# Substitutions in a minibinder against PaaD

The target is the phenylacetic acid degradation protein PaaD from Actinomycetota.

Target sequence: MGNAIRPRINRTMGGSQEIADAAAAAKFAGDRNAHVMGIIVFAVTPESTTVEMTVLKSMANGLNVCRGGVVFALADRAMAFASSARGGTNLASNASIEWLAPARVGDRLVAEASKTHHQGRTGLCGVVVSGPDGVVAVLHGETEHISDEGPVSQ

Starting binder sequence: RKFFLEVDFDEDDPPDEQVGLLAQAYDRVVRAGEYDDVDDDEFKEKLEEMIEKMEEVVDNLSEDHEDKDVVEKMLDDLKEFAESL

Folding the sequences together gives this model.
């Protein structure tokens, strides 16, 4: 009975999710900085990527507040994964961030990046960074598609 | 599940990379617990193996490493979780 009905096979769409998974795995494996920051890639689709990390003491100022640049780096990493989910090389060309609430040592931060628009070589992406008490930051970014070759060696 | 199950520590790696890997492992286990599918004997065995590797990393950190307290708390949290299974 199972193989005669194809609705679940259609949800893999013949490969777009597989392409997104492969691109994220390849990009993550080559991203030494993400490993040093303790970032994990949690959920990947062709249009979105969720990453997360726990705030370490080394990321914080003397008041145990995570430095804004580290929050930005997490959001930027989420955008980088989301922009490369269809393959090819895409580089950030512009970003703005609003820091809305502090993140503190020990907080688990989740950054969800979603591609919101695509025009020619330009992609638009939104990232929401959330902690245990709600939204920490919002980033709006632009990427430029540089080549159709993979994100690491192609 | 693929992201949860592997922590690849190299004792020649700098301490900050080892701390990063430990934090990744911690976050993966917290994610697994949120999905309520952690009563499996295989999961508990893998978690205990990972905790042993994490203990080794923590023991090798110098006493004045600025992240030592945070990673010790992560490890303690995971040990409590494993005991609850």
């Amino acid at each position: 009975m199972g193989n005669a009905i194809r609705p679940r096979i259609n949800r893999t769409m013949g490969g777009s999710q597989e392409i997104a998974d492969a691109a994220a795995a390849a990009k993550f494996a080559g991203d030494r900085n993400a490993h040093v920051m303790g970032i994990i890639v949690f959920a990947v689709t062709p249009e979105s990527t969720t990453v997360e990390m726990t705030v370490l003491k080394s990321m914080a100022n003397g008041l145990n507040v995570c430095r804004g640049g580290v929050v930005f780096a997490l959001a930027d990493r989420a955008m980088a994964f989301a922009s490369s989910a269809r393959g090819g090389t895409n580089l950030a060309s512009n970003a703005s961030i609003e820091w809305l609430a502090p993140a503190r040592v020990g907080d688990r931060l989740v950054a969800e990046a979603s591609k919101t628009h695509h025009q020619g070589r330009t992609g638009l992406c939104g990232v929401v960074v959330s902690g245990p008490d709600g939204v920490v930051a919002v980033l709006h970014g632009e990427t430029e598609h540089i080549s159709d070759e993979g994100p690491v060696s192609q | 599940r693929k992201f949860f199950l592997e922590v690849d520590f190299d004792e020649d790696d700098p301490p900050d990379e080892q701390v990063g890997l430990l934090a990744q492992a911690y976050d993966r286990v917290v994610r697994a617990g949120e999905y309520d599918d952690v009563d499996d004997d295989e999961f508990k065995e893998k978690l205990e193996e990972m905790i042993e590797k994490m203990e080794e990393v923590v023991d090798n950190l110098s006493e004045d490493h600025e992240d030592k307290d945070v990673v010790e708390k992560m490890l303690d949290d995971l040990k409590e979780f494993a005991e609850s299974l």

All structures and changes in binding described here are computational predictions, and none has been checked by experiment.

## Trial 1: Y35E + D67N + V70Y

In the starting binder, Y35 rests on target F42, D67 hydrogen-bonds to target K57 and S58, and V70 grazes target V55–K57 and V105. Computed binding drops sharply, and no reliable complex is predicted. Losing the charge on D67 may weaken its bonds to the target backbone.

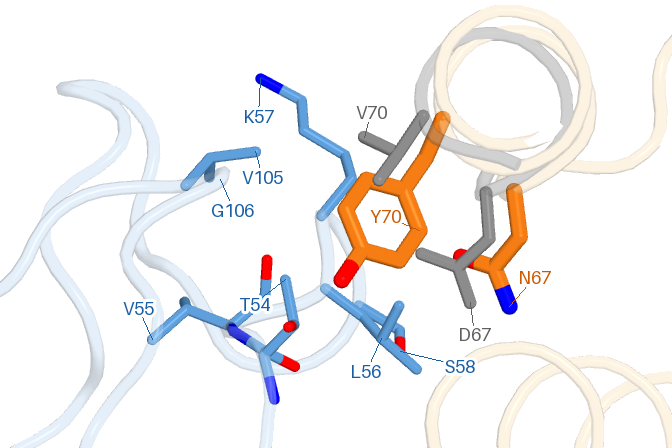
V70Y and D67N, overlaid on the earlier pose near target T54–S58, with old side chains gray, new ones orange and target residues blue. Here and below, any dashes link polar atoms that lie close in one sampled model; the text goes by what most predictions agree on, which may be fewer bonds.

## Trial 2: E17W + R31F + M74L

Binder E17 and R31 form salt bridges with target R32 and E52, respectively, while M74 lies against target T54. Computed binding goes far down, leaving the pose uncertain. Neither aromatic replacement can keep a salt bridge, a plausible cause.

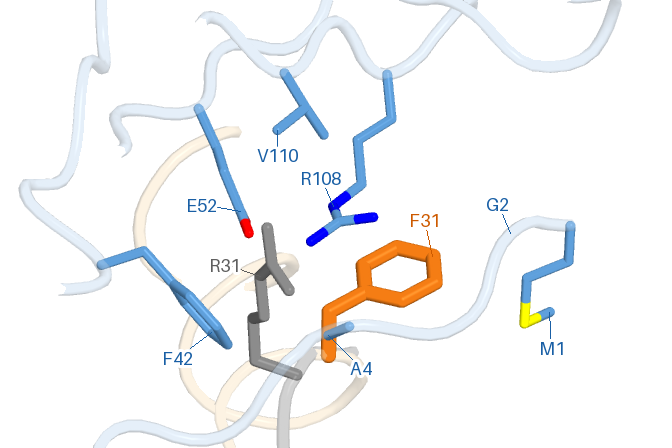
R31F with target F42, E52 and R108.

## Trial 3: E17Y + Q24A + D67A

Binder E17 pairs with target R32, Q24 hydrogen-bonds to target H35 and I39, and D67 holds target K57 and S58. Computed binding falls steeply, with no dependable pose. Removing polar contacts at several sites together may be too costly.

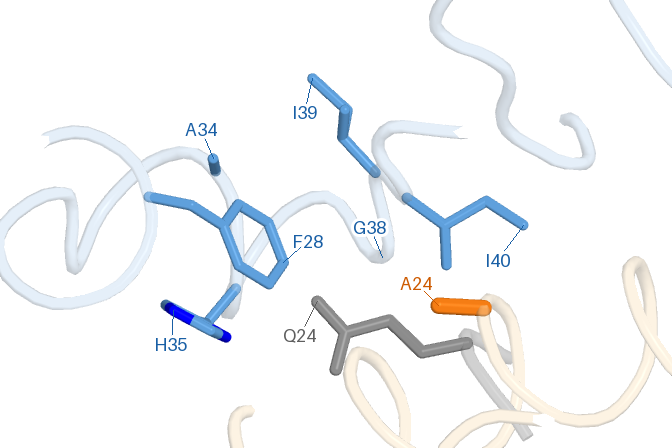
Q24A, overlaid on the earlier pose, with target H35 and G38–I40.

## Trial 4: Q24M + R31L + Y35W

Binder Q24 sits against target G38 and I40, and both R31 and Y35 touch target F42. Computed binding goes down by a wide margin, and the binder cannot be placed reliably. Hydrophobic replacements apparently fail to make up for the polar bonds given up.

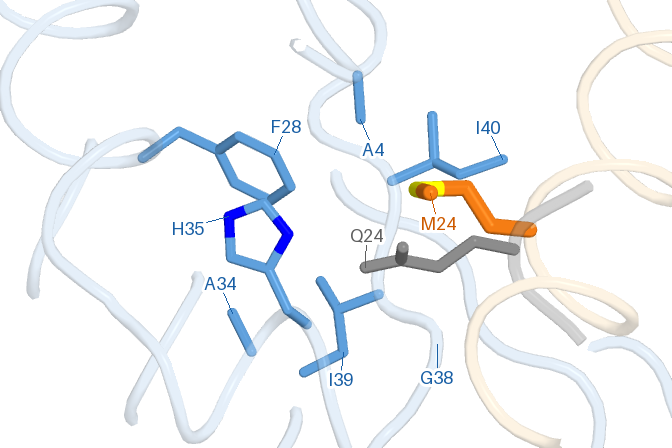
Q24M with target H35 and G38–I40.

## Trial 5: Q24S + R31Y

Binder Q24 bonds to target H35 and I39, and R31 to target E52. The result is a large fall in computed binding and an unresolved pose. Serine may be too short to keep those bonds, and tyrosine offers E52 no opposite charge.

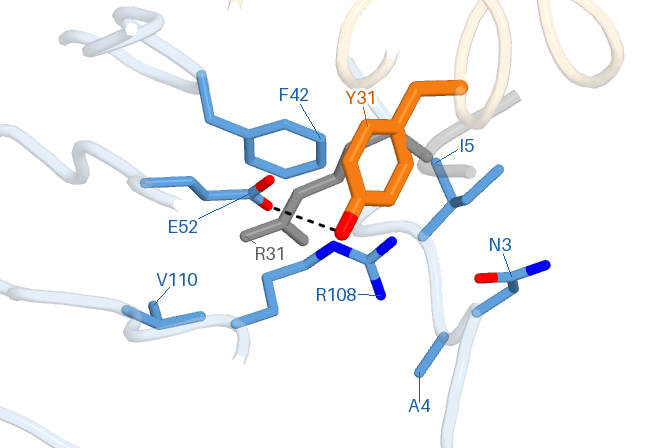
R31Y with target F42, E52 and R108.

## Trial 6: Y35E + D67N + V70F

Binder Y35 touches target F42, D67 bonds to target K57 and S58, and V70 skims the surface nearby. Computed binding goes far down, again without a trustworthy pose. Phenylalanine at 70 fares like tyrosine, so the ring's bulk or the other shared substitutions could be responsible.

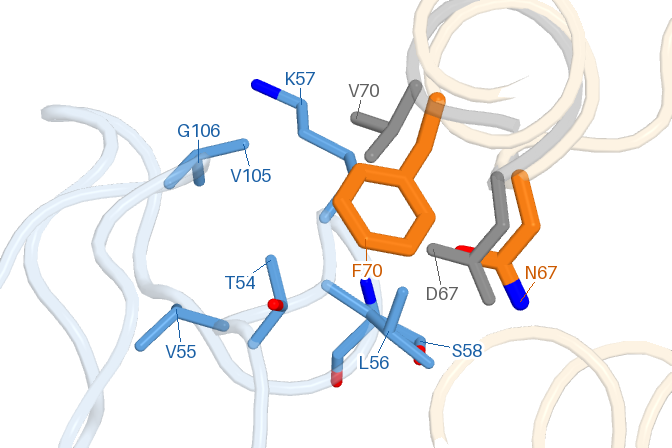
D67N and V70F, overlaid on the earlier pose, with target T54–S58 and V105.

## Trial 7: G20A + R31N

Binder G20 lightly touches target H35, V36 and G38, while R31 spans target F42 and E52. Computed binding declines heavily, and no clear pose emerges. Asparagine lacks arginine's reach and charge, though the methyl added at 20 may also crowd the target.

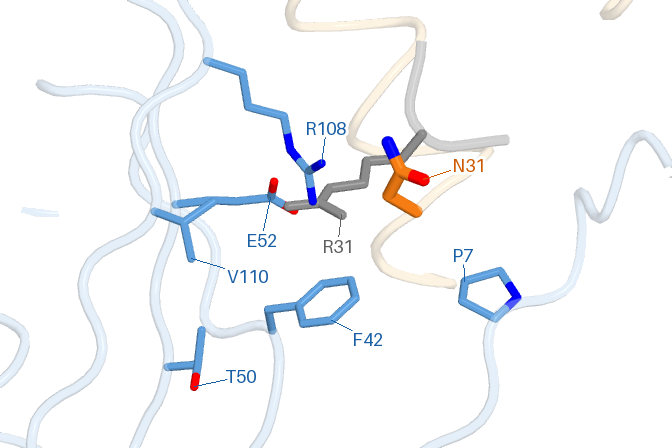
R31N with target F42, E52 and R108.

## Trial 8: D27N + Y35E

Binder D27 hydrogen-bonds to target T54 but sits near the like-charged target E52, and Y35 rests on target F42. Computed binding goes up, and this variant becomes the incumbent.

In a shifted pose, N27 keeps a bond to T54, adds one to the target G38 backbone and lies against target I40 and E52. E35 only brushes F42, and binder R31 loses its packing against E52. Relief of charge repulsion at 27 is a likely contributor. Y35E is evidently tolerable here, which directs suspicion in trials 1 and 6 toward positions 67 and 70.

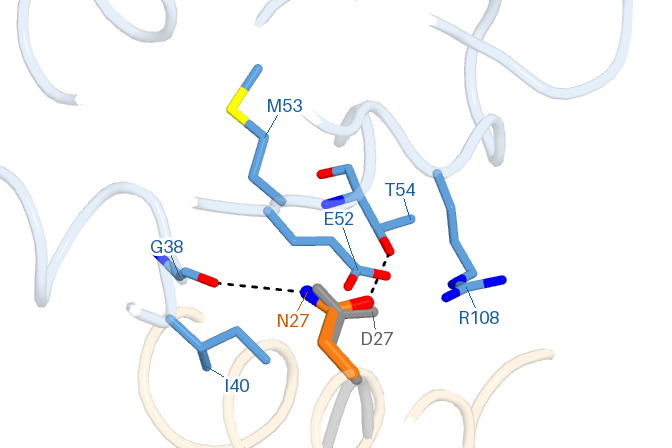
D27N with target G38, I40, E52 and T54.

## Trial 9: F3W + Q24A + V30K

Binder F3 has no lasting target contact, Q24 touches target G38 and I40 and bonds to I39, and V30 leans on target R108. Computed binding rises, and all three substitutions are carried forward.

W3 stays clear of the target, A24 keeps only the G38 contact, and K30 still meets R108. These contacts do not explain the gain, but they show that the incumbent can do without the hydrogen bonding of Q24.

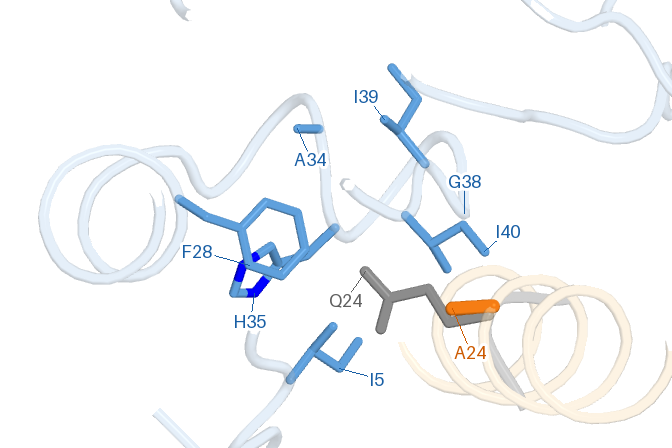
Q24A with target H35 and G38–I40.

## Trial 10: E66Q + V70I

Binder E66 lies against target S58, and V70 grazes target V55–K57 and V105. Computed binding is essentially unchanged, so the incumbent stays. Q66 keeps the S58 contact and I70 settles on target L56. As the pose shifts, binder E17 gains contact with target V36, while binder Y26 and K30 leave target R108. The gains and losses may cancel.

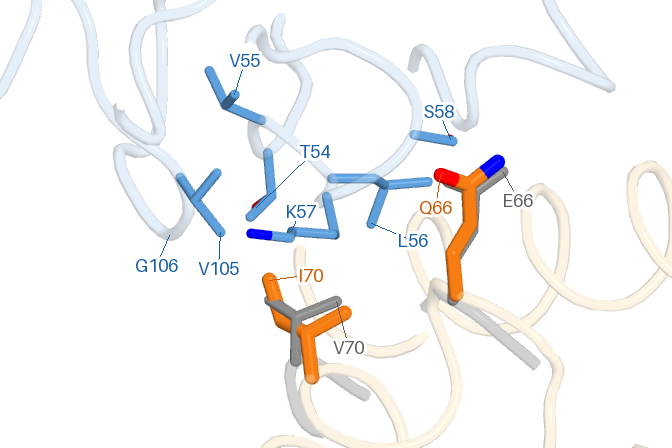
V70I and E66Q with target T54–S58 and V105.

## Trial 11: G20Y + A24V

Binder G20 and A24 both lie by target G38, with G20 also skimming target H35 and V36. Computed binding goes down sharply, and no credible pose remains. The binder helix probably passes too close to the target here for larger side chains.

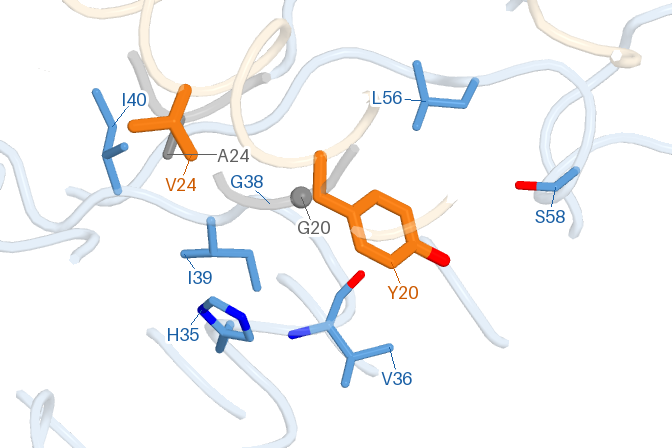
G20Y and A24V with target H35, V36 and G38–I40.

## Trial 12: N27E + R31Y

Binder N27 contacts target I40, E52 and M53 and bonds to T54, while R31 pairs with E52. A large loss of computed binding follows, with the pose undetermined. Together the substitutions remove a positive charge beside E52 and add a negative one, which probably makes this patch repulsive.

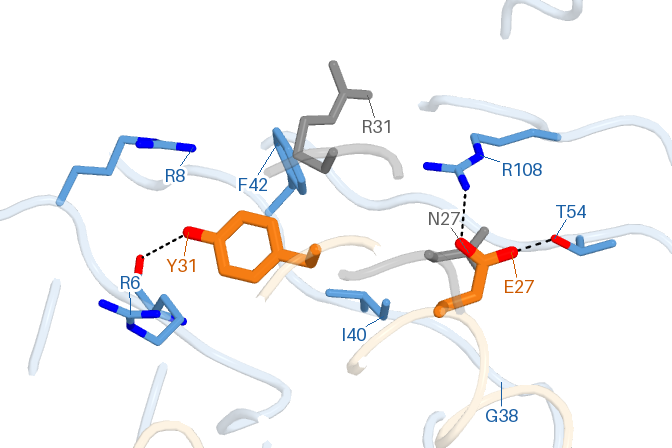
N27E and R31Y with target I40, F42, T54 and R108.

## Trial 13: E6Q + A23L

Binder E6 makes no persistent target contact, and A23 just reaches target G38 and L56. Computed binding falls a long way, and the complex is no longer predicted with confidence. Crowding by leucine seems the likelier cause, since only position 23 faces the target.

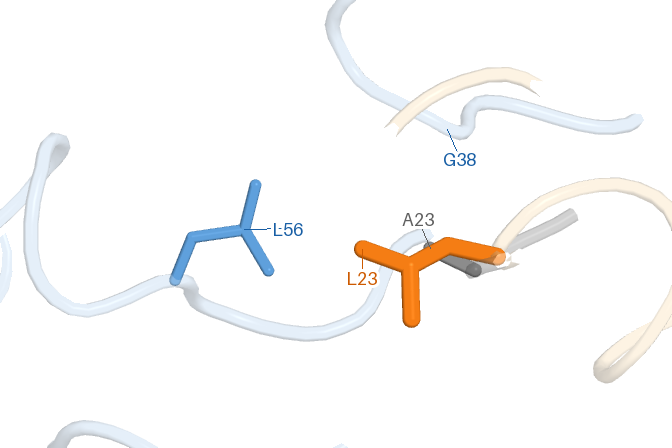
A23L with target G38 and L56.

## Trial 14: E6N + R28F

Binder E6 is free of steady target contacts, and R28 rests on target I40. Computed binding goes down. F28 only grazes target I5 and I40, although N6 gains a backbone hydrogen bond with target A4 and binder N27 one with target G38. The ring may fit I40 less well than arginine's flexible chain.

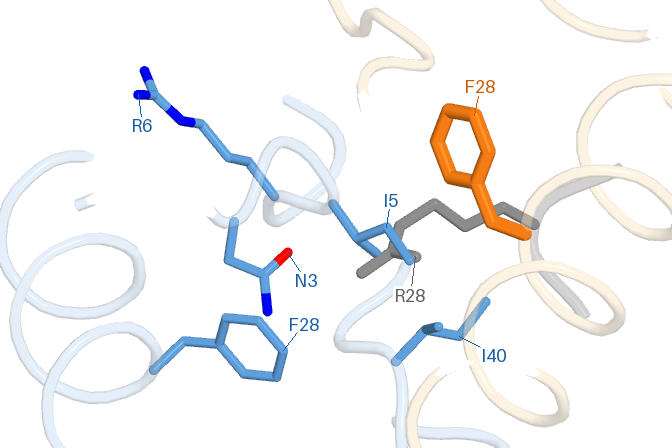
R28F with target I5, F28 and I40.

## Trial 15: N27R + V29A

Binder N27 touches target I40, E52 and M53 and bonds to T54, whereas V29 has no regular target contact. Computed binding goes up, making this the new incumbent.

R27 forms a salt bridge with E52, keeps the T54 bond and lies along target I40, M53 and R108. A29 remains out of contact, and binder Y26 and K30 lose touch with R108. The new charge pair probably outweighs the repulsion between R27 and R108.

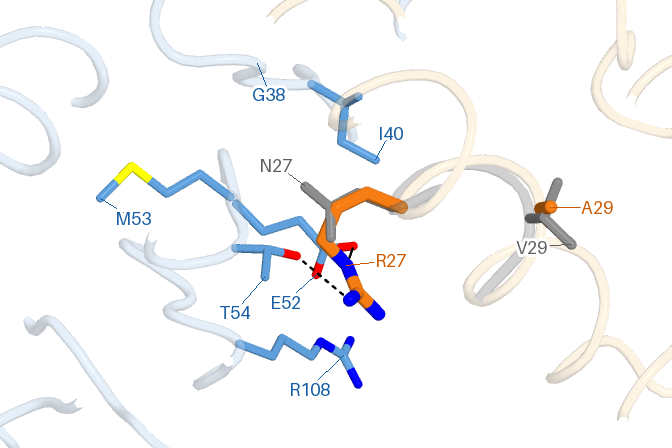
N27R and V29A with target I40, E52–T54 and R108.

## Trial 16: W3F + L21P + R27N

Binder W3 has no stable target contact, L21 brushes target H35, and R27 pairs with target E52. Computed binding decreases. The pose shifts, F3 meets target A25, and P21 still brushes H35. N27 keeps the T54 bond but has no salt bridge, and binder E17 loses its own with target R32. Those losses, or proline straining the helix, could account for the decline.

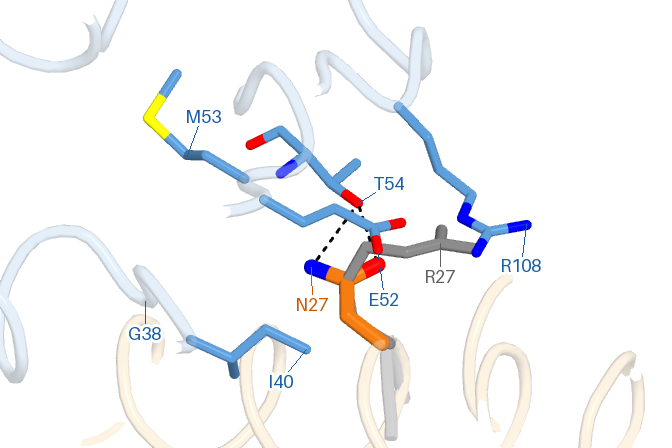
R27N with target I40, E52–T54 and R108.

## Trial 17: L22I + R27N

Binder L22 does not engage the target, while R27 bonds to target E52 and T54. Computed binding goes down, and the incumbent stands. I22 likewise makes no steady contact, and N27 retains the T54 bond without the salt bridge. This supports a preference for arginine at 27, although an internal effect of L22I cannot be excluded.

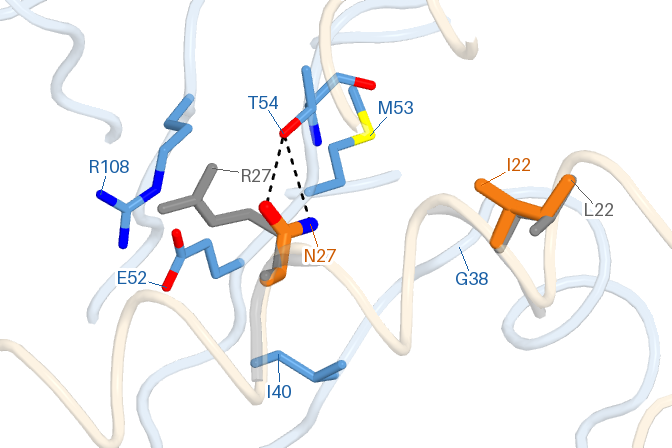
R27N and L22I with target I40, E52–T54 and R108.

## The final design

The best design is that of trial 15, carrying F3W + Q24A + D27R + V29A + V30K + Y35E relative to the start. Its computed binding is far higher, and its interface is confidently predicted.

Final binder sequence: RKWFLEVDFDEDDPPDEQVGLLAAAYRRAKRAGEEDDVDDDEFKEKLEEMIEKMEEVVDNLSEDHEDKDVVEKMLDDLKEFAESL

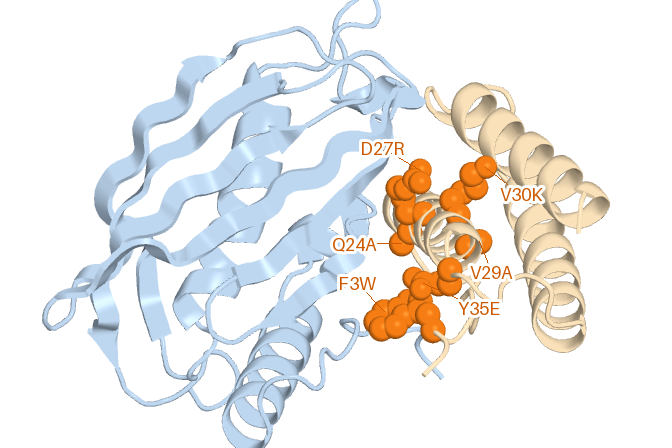
The whole final complex, with the target pale blue, the binder pale orange and side chains that differ from the start as orange spheres.

## What the target wants from a binder

The predictions favor long, positive side chains around target E52. Binder R27 and R31 both pair with it, while their chains cover target I40 and F42, respectively. Acidic binder residues meet the surrounding arginines: E17 with target R32, E34 with R108 and E35 with R8.

Along target T54–S58, the predictions favor keeping binder D67 for its hydrogen bonds, supported by packing from V19, E66, V70 and M74. Near target G38 they favor small side chains, namely binder G20, A23 and A24.

Changes to avoid appear to be an acid at binder position 27, bulk at 20 or 23, aromatic rings at 17, 28 or 70, and replacement of R31 or D67. Every variant lacking either of those two residues loses its reliable pose. Because substitutions always come in groups, each of these positional preferences remains an inference.